# Changes to a minibinder against Barstar

The target is Barstar (barnase inhibitor) from Streptacidiphilus.

Target sequence: MSEYSSPDGDTDEAAGVAAAPVRLYRELAAHTFVTLYWRPEVFDRTVERLRAHRFAVVEVNASGWATAEAMHEDLATALDFPDYYGRNLDALNDCLRDVVAGAYGIPADATGFALAFTHYDRFARACPREAQVVLDILADHGRHAAVIGQRVLCLVQSDDPDITFEPVGSMGVAWNPAEWLDARRRA

Starting binder sequence: SKLEQIRNLIKSYKAMAKDAYKQYKKMQKKDPELAAYYKSKYKLYIEILEILFEMEKKEIENQ

All structures and effects on binding described here are computed predictions, not laboratory measurements.

## D31T

D31T is predicted to destabilize the complex relative to the starting design, which remains the parent. In the parent, D31 sits in a binder loop and forms a salt bridge with target R129. Threonine is polar but neutral and cannot replace that charge pairing, a likely reason for the loss. The variant is not placed reliably on the target, so the contacts of T31 are unknown.

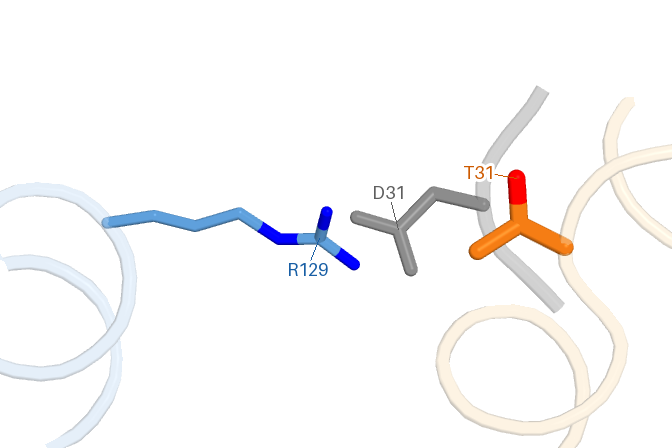
D31T beside target R129, with the old side chain in gray, the new one in orange and the target's residue in blue. Each close-up shows one of several predicted models, with close polar atoms joined by dashes; the text counts only contacts that most of the models share.

## L52K

The L52K variant is predicted to bind much worse, and the change is dropped. L52, on the binder's second helix, rests against target V147 in the parent, while the lysine variant has no dependable docking position. Leucine and valine make a simple hydrophobic contact, and a charged group probably fits poorly there because it would have to shed water beside a nonpolar surface.

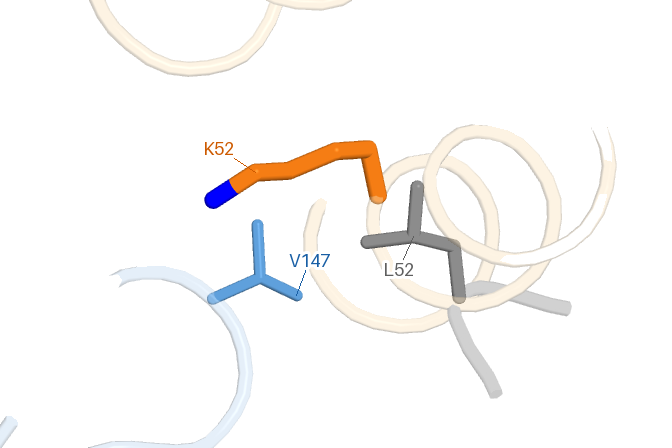
L52K shown with target V147.

## A36L

A36L is predicted to stabilize the complex, and this variant becomes the parent. Position 36 is on the binder's second helix and lies against target D90 as either alanine or leucine. Elsewhere, binder Y13 loses its contact with target V147. Leucine suits a helix and may cover more surface around the aspartate, but it gains no new partner, so the contacts do not clearly explain the improvement.

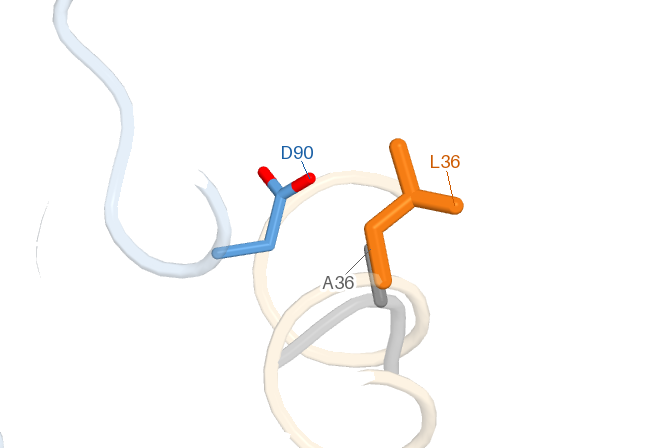
A36L next to target D90.

## S40N + I48Y

Together, S40N + I48Y are predicted to destabilize the complex greatly, so neither is kept. Both positions are on the binder's second helix. In the parent, S40 fits against target D90 and hydrogen-bonds to target N93, while I48 lies on target H144 and V147.

The variant's placement is too uncertain to give new contacts. Asparagine may crowd the small polar site that serine occupies, and tyrosine may be too bulky for the isoleucine's patch. This variant cannot separate the two effects.

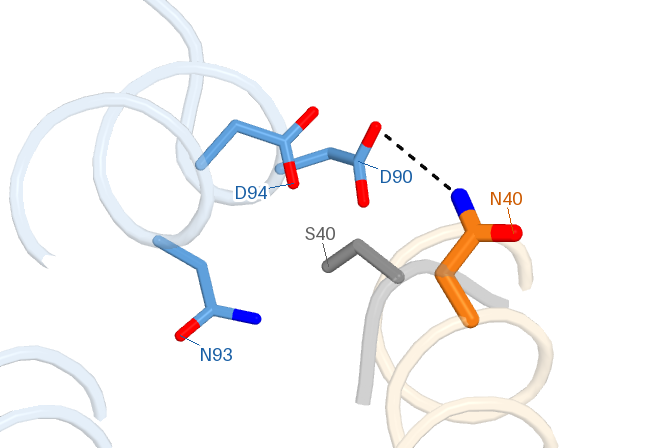
The S40N change with target D90, N93 and D94.

## S40H

With S40H, the design is predicted to bind much worse, and the parent stays. Binder S40 tucks against target D90 and hydrogen-bonds to target N93, whereas no trustworthy arrangement of the complex emerges with histidine. Histidine can also form hydrogen bonds, so the likelier problem is size: its ring may not fit where the second helix runs close to the target.

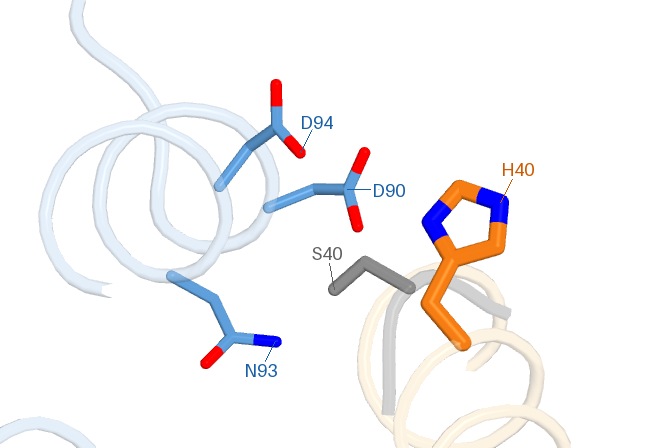
S40H among target D90, N93 and D94.

## Y45K

The Y45K variant is predicted to bind better and becomes the parent, now carrying A36L + Y45K. On the binder's second helix, Y45 lies against target D140 and hydrogen-bonds to it. K45 forms a salt bridge with the same aspartate. It also comes near the like charge of target R143, but the pairing with D140 appears to outweigh that repulsion.

Other contacts adjust and may contribute. Binder Y13 regains its contact with target V147, binder S40 adds a hydrogen bond to target D94, and binder L44 loses its contact with target H141.

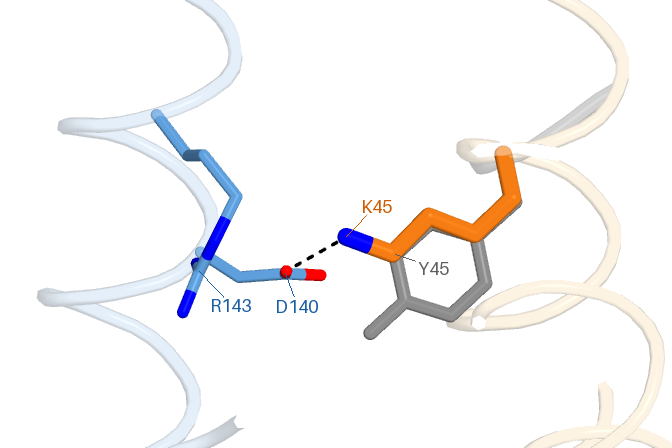
Y45K with target D140 and R143.

## M16G + L36A

M16G + L36A is predicted to stabilize the complex, and both changes are carried forward. Because position 36 returns to alanine, the new parent differs from the start by M16G + Y45K.

M16, on the binder's first helix, leans on target R143, while G16 makes no lasting target contact. Binder A36 touches target D90 as the leucine does, and binder Y13 gains a hydrogen bond to target H144. Glycine usually costs helix stability, but removing the methionine may let the first helix settle more favorably against the target. Neither change is tested alone on this parent, so the gain belongs to the pair.

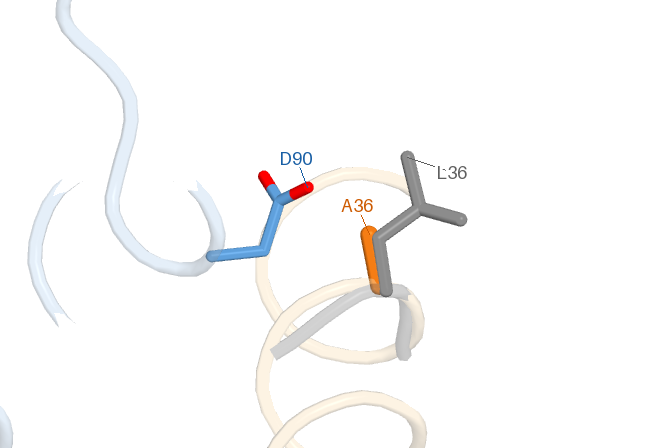
The L36A change beside target D90.

## A20D + M55R

The variant with A20D + M55R is predicted to bind much worse and is set aside. Position 20, on the binder's first helix, has no persistent target contact as alanine or aspartate. On the second helix, M55 only grazes target V147, and R55 hydrogen-bonds to that residue's backbone. These contacts do not account for the loss, and the pair alone does not show which change causes it.

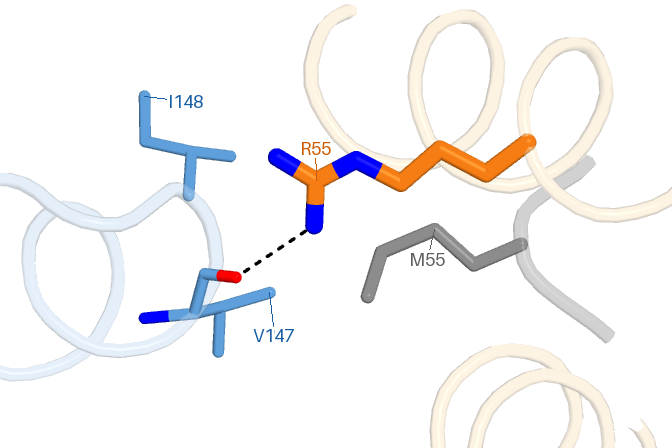
M55R, from the A20D + M55R variant, with target V147 and I148.

## M55R

On its own, M55R is predicted to leave binding about the same, and the parent keeps methionine. Where binder M55 brushes target V147, R55 lies against it and hydrogen-bonds to its backbone. Meanwhile, binder I51 loses its contact with target I148. The gain and the loss may cancel, and a hydrogen bond at the edge of an interface often adds little because water offers similar bonds.

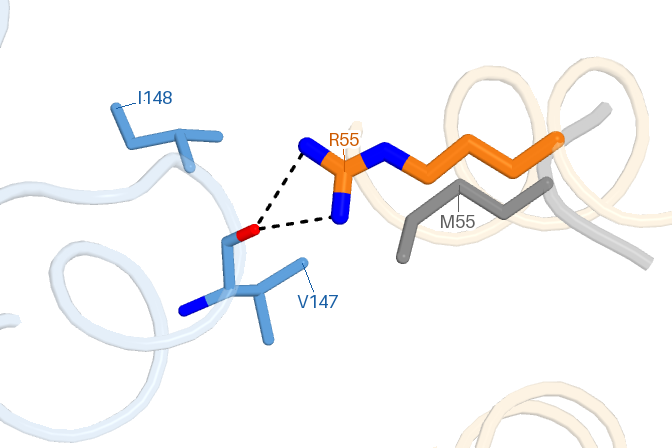
M55R alone, with target V147 and I148.

## A20D

A20D alone is predicted to destabilize the complex greatly and is not kept. Given the neutral outcome of M55R, this points to A20D as the harmful half of the earlier pair. Neither A20 nor D20 of the binder holds a target contact, so the interface offers no explanation. One possibility is an effect on the binder's own fold, since aspartate favors helices less than alanine and is costly to bury.

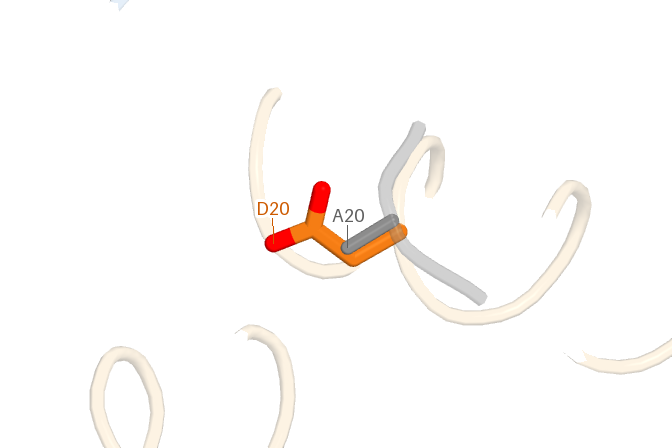
A20D on the binder, with no target residue near enough to be drawn.

## S40Q

The S40Q variant is predicted to bind much worse, leaving the parent in place. Binder S40 now hydrogen-bonds to target N93 and D94 while sitting against target D90. With glutamine, the binder has no well-defined position on the target. Glutamine and histidine both fare badly here, as does the variant containing asparagine, which suggests that the site needs a side chain that is small as well as polar.

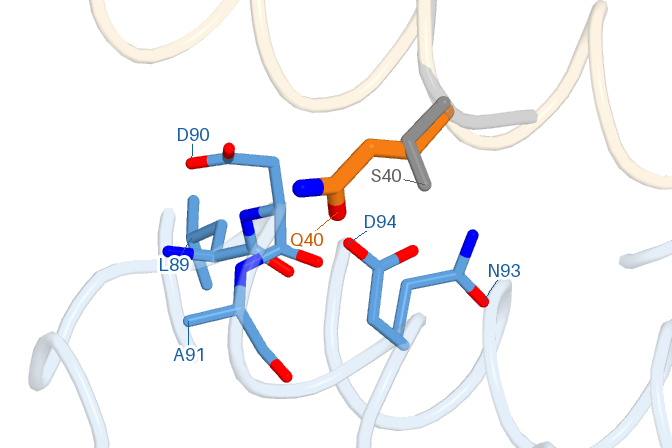
S40Q laid onto the parent's pose, with target L89, D90, A91, N93 and D94.

## L9T + K41Y

L9T + K41Y is predicted to destabilize the complex severely, and both changes are dropped. In the parent, L9 on the first helix only skims target V147, whereas K41 on the second forms salt bridges with target D136 and D140. The variant's docking is too doubtful to describe.

Tyrosine removes the positive charge facing these aspartates, a plausible cause of the loss. However, threonine at position 9 could also weaken the first helix, and neither change is isolated.

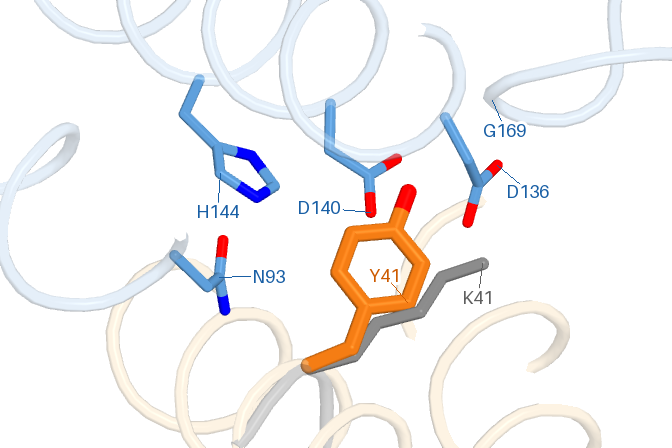
The K41Y change laid onto the parent's pose, with target N93, D136, D140, H144 and G169.

## A36I

With A36I, the design is predicted to bind much worse, so alanine stays. Binder position 36 touches target D90 before and after, and the contacts leave the loss unexplained. Leucine is the same size and is favorable here in the starting design, so bulk alone is an unlikely cause. Isoleucine branches next to the backbone, which may suit this closely docked helix poorly, although the two changes are made in different parents.

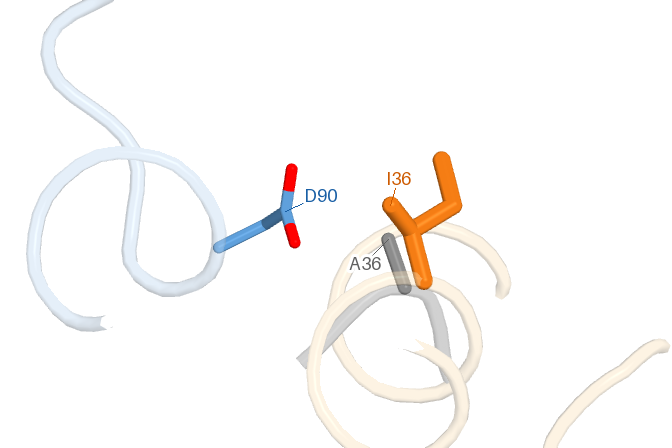
A36I next to target D90.

## L34F

L34F is predicted to destabilize the complex greatly and is discarded. L34, early in the binder's second helix, makes only glancing contact with target R129 and V133. F34 presses against both and against target L89, but binder E33 loses its salt bridge with R129. The ring may disturb the arginine's position, in which case the added packing costs a more valuable charge pair.

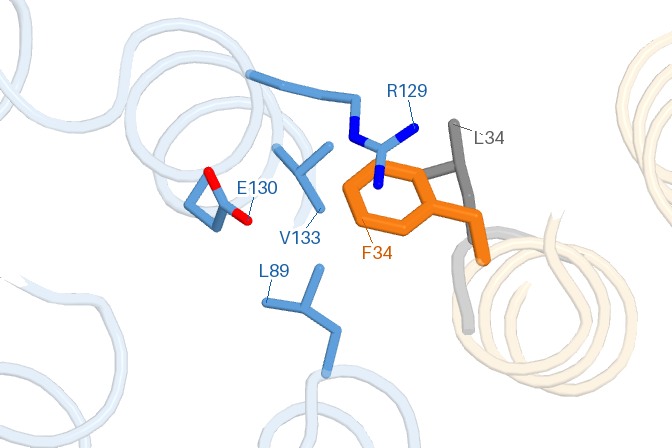
L34F with target L89, R129, E130 and V133.

## L52Q

The L52Q variant is predicted to bind much worse, and the parent is unchanged. Binder L52 rests on target V147, while Q52 only brushes V147 and target R143, and the binder shifts on the target. Binder Y13 loses its hydrogen bond to target H144 and its packing against H144 and V147, and hydrogen-bonds to target D140 instead. Binder L9 comes to lie against target R143, and binder S40 gains a hydrogen bond to target D90.

These new contacts evidently do not compensate. Since neutral glutamine and charged lysine both do badly, the shared problem is probably the loss of a hydrophobic side chain at position 52.

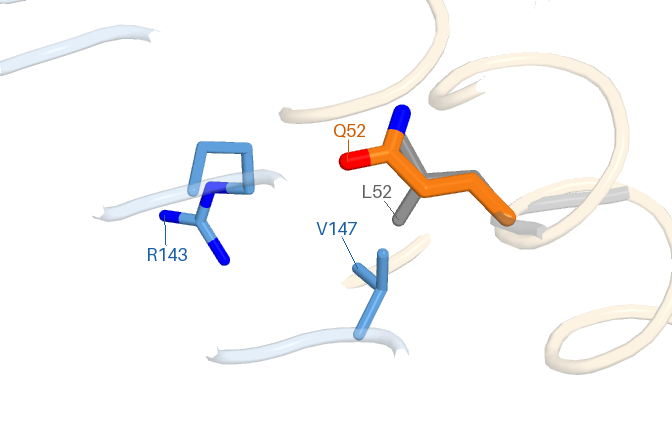
L52Q with target R143 and V147, the parent binder laid onto the variant's pose.

## L9G + M55I

In combination, L9G + M55I are predicted to destabilize the complex greatly, and neither is carried forward. Binder L9 and M55, on the first and second helices, each lightly touch target V147, and neither replacement keeps a stable target contact. Binder S40 also trades its packing against target D90 for a hydrogen bond to it.

These differences seem small for so large a loss. Glycine may loosen the first helix or its packing with the second, but the contribution of each change is unknown.

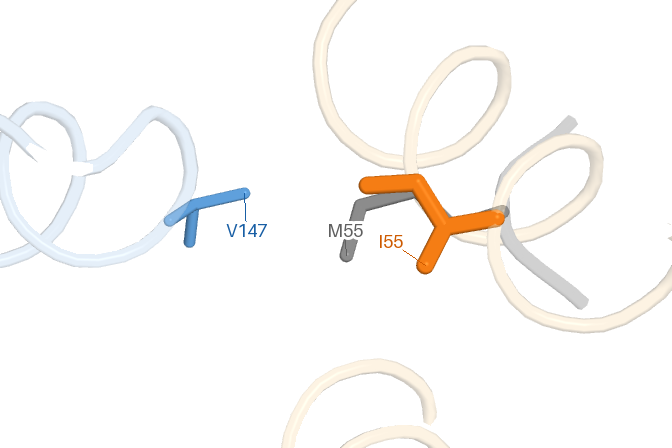
The M55I change with target V147.

## Y37K

The Y37K variant is predicted to bind much worse and is not kept. Y37, on the binder's second helix, nestles among target L89, N93, V133 and I137 and hydrogen-bonds to target D136. With lysine, no reliable binding position is found. Although lysine could in principle pair with the aspartate, its thin, charged side chain probably cannot stand in for an aromatic ring in this largely hydrophobic site.

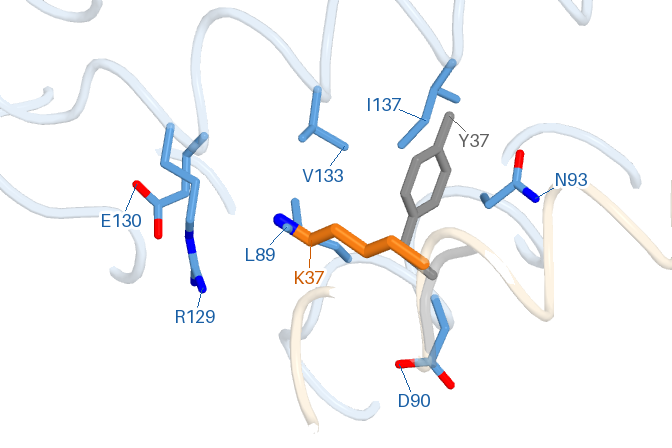
Y37K laid onto the parent's pose, with target L89, D90, N93, R129, E130, V133 and I137.

## The resulting design

The best design overall carries M16G + Y45K. It is predicted to bind much better than the starting design, and its interface is modelled with confidence.

Final binder sequence: SKLEQIRNLIKSYKAGAKDAYKQYKKMQKKDPELAAYYKSKYKLKIEILEILFEMEKKEIENQ

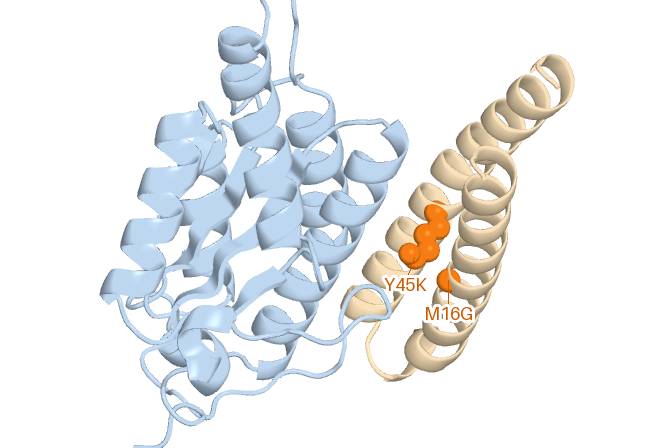
The whole final complex, with the target in pale blue, the binder in pale orange and the side chains that differ from the start as orange spheres.

## What Barstar wants from a binder

The predictions favor an interface carried mainly by the binder's second helix. At its center are an aromatic Y37 among target L89, V133 and I137, and a small, polar S40 beside target D90, N93 and D94. Further along, hydrophobic binder residues I48, I51 and L52 cover the target's H144, V147 and I148 patch, with the clearest evidence for L52. From the first helix, binder Y13 hydrogen-bonds to target H144 and binder S12 to target R143, while position 16 needs no large side chain.

The favored charges complement the target. Binder K41 and K45 face the acidic patch of target D136 and D140, and binder D31 and E33 pair with target R129. Binder E47 and L44 meet target R97, though neither is varied.

The predictions argue against enlarging binder S40, putting a polar or charged residue at 52, or replacing Y37 with lysine. They also disfavor removing the charge at 31, and placing aspartate at 20, phenylalanine at 34 or isoleucine at 36, where alanine or leucine is accommodated.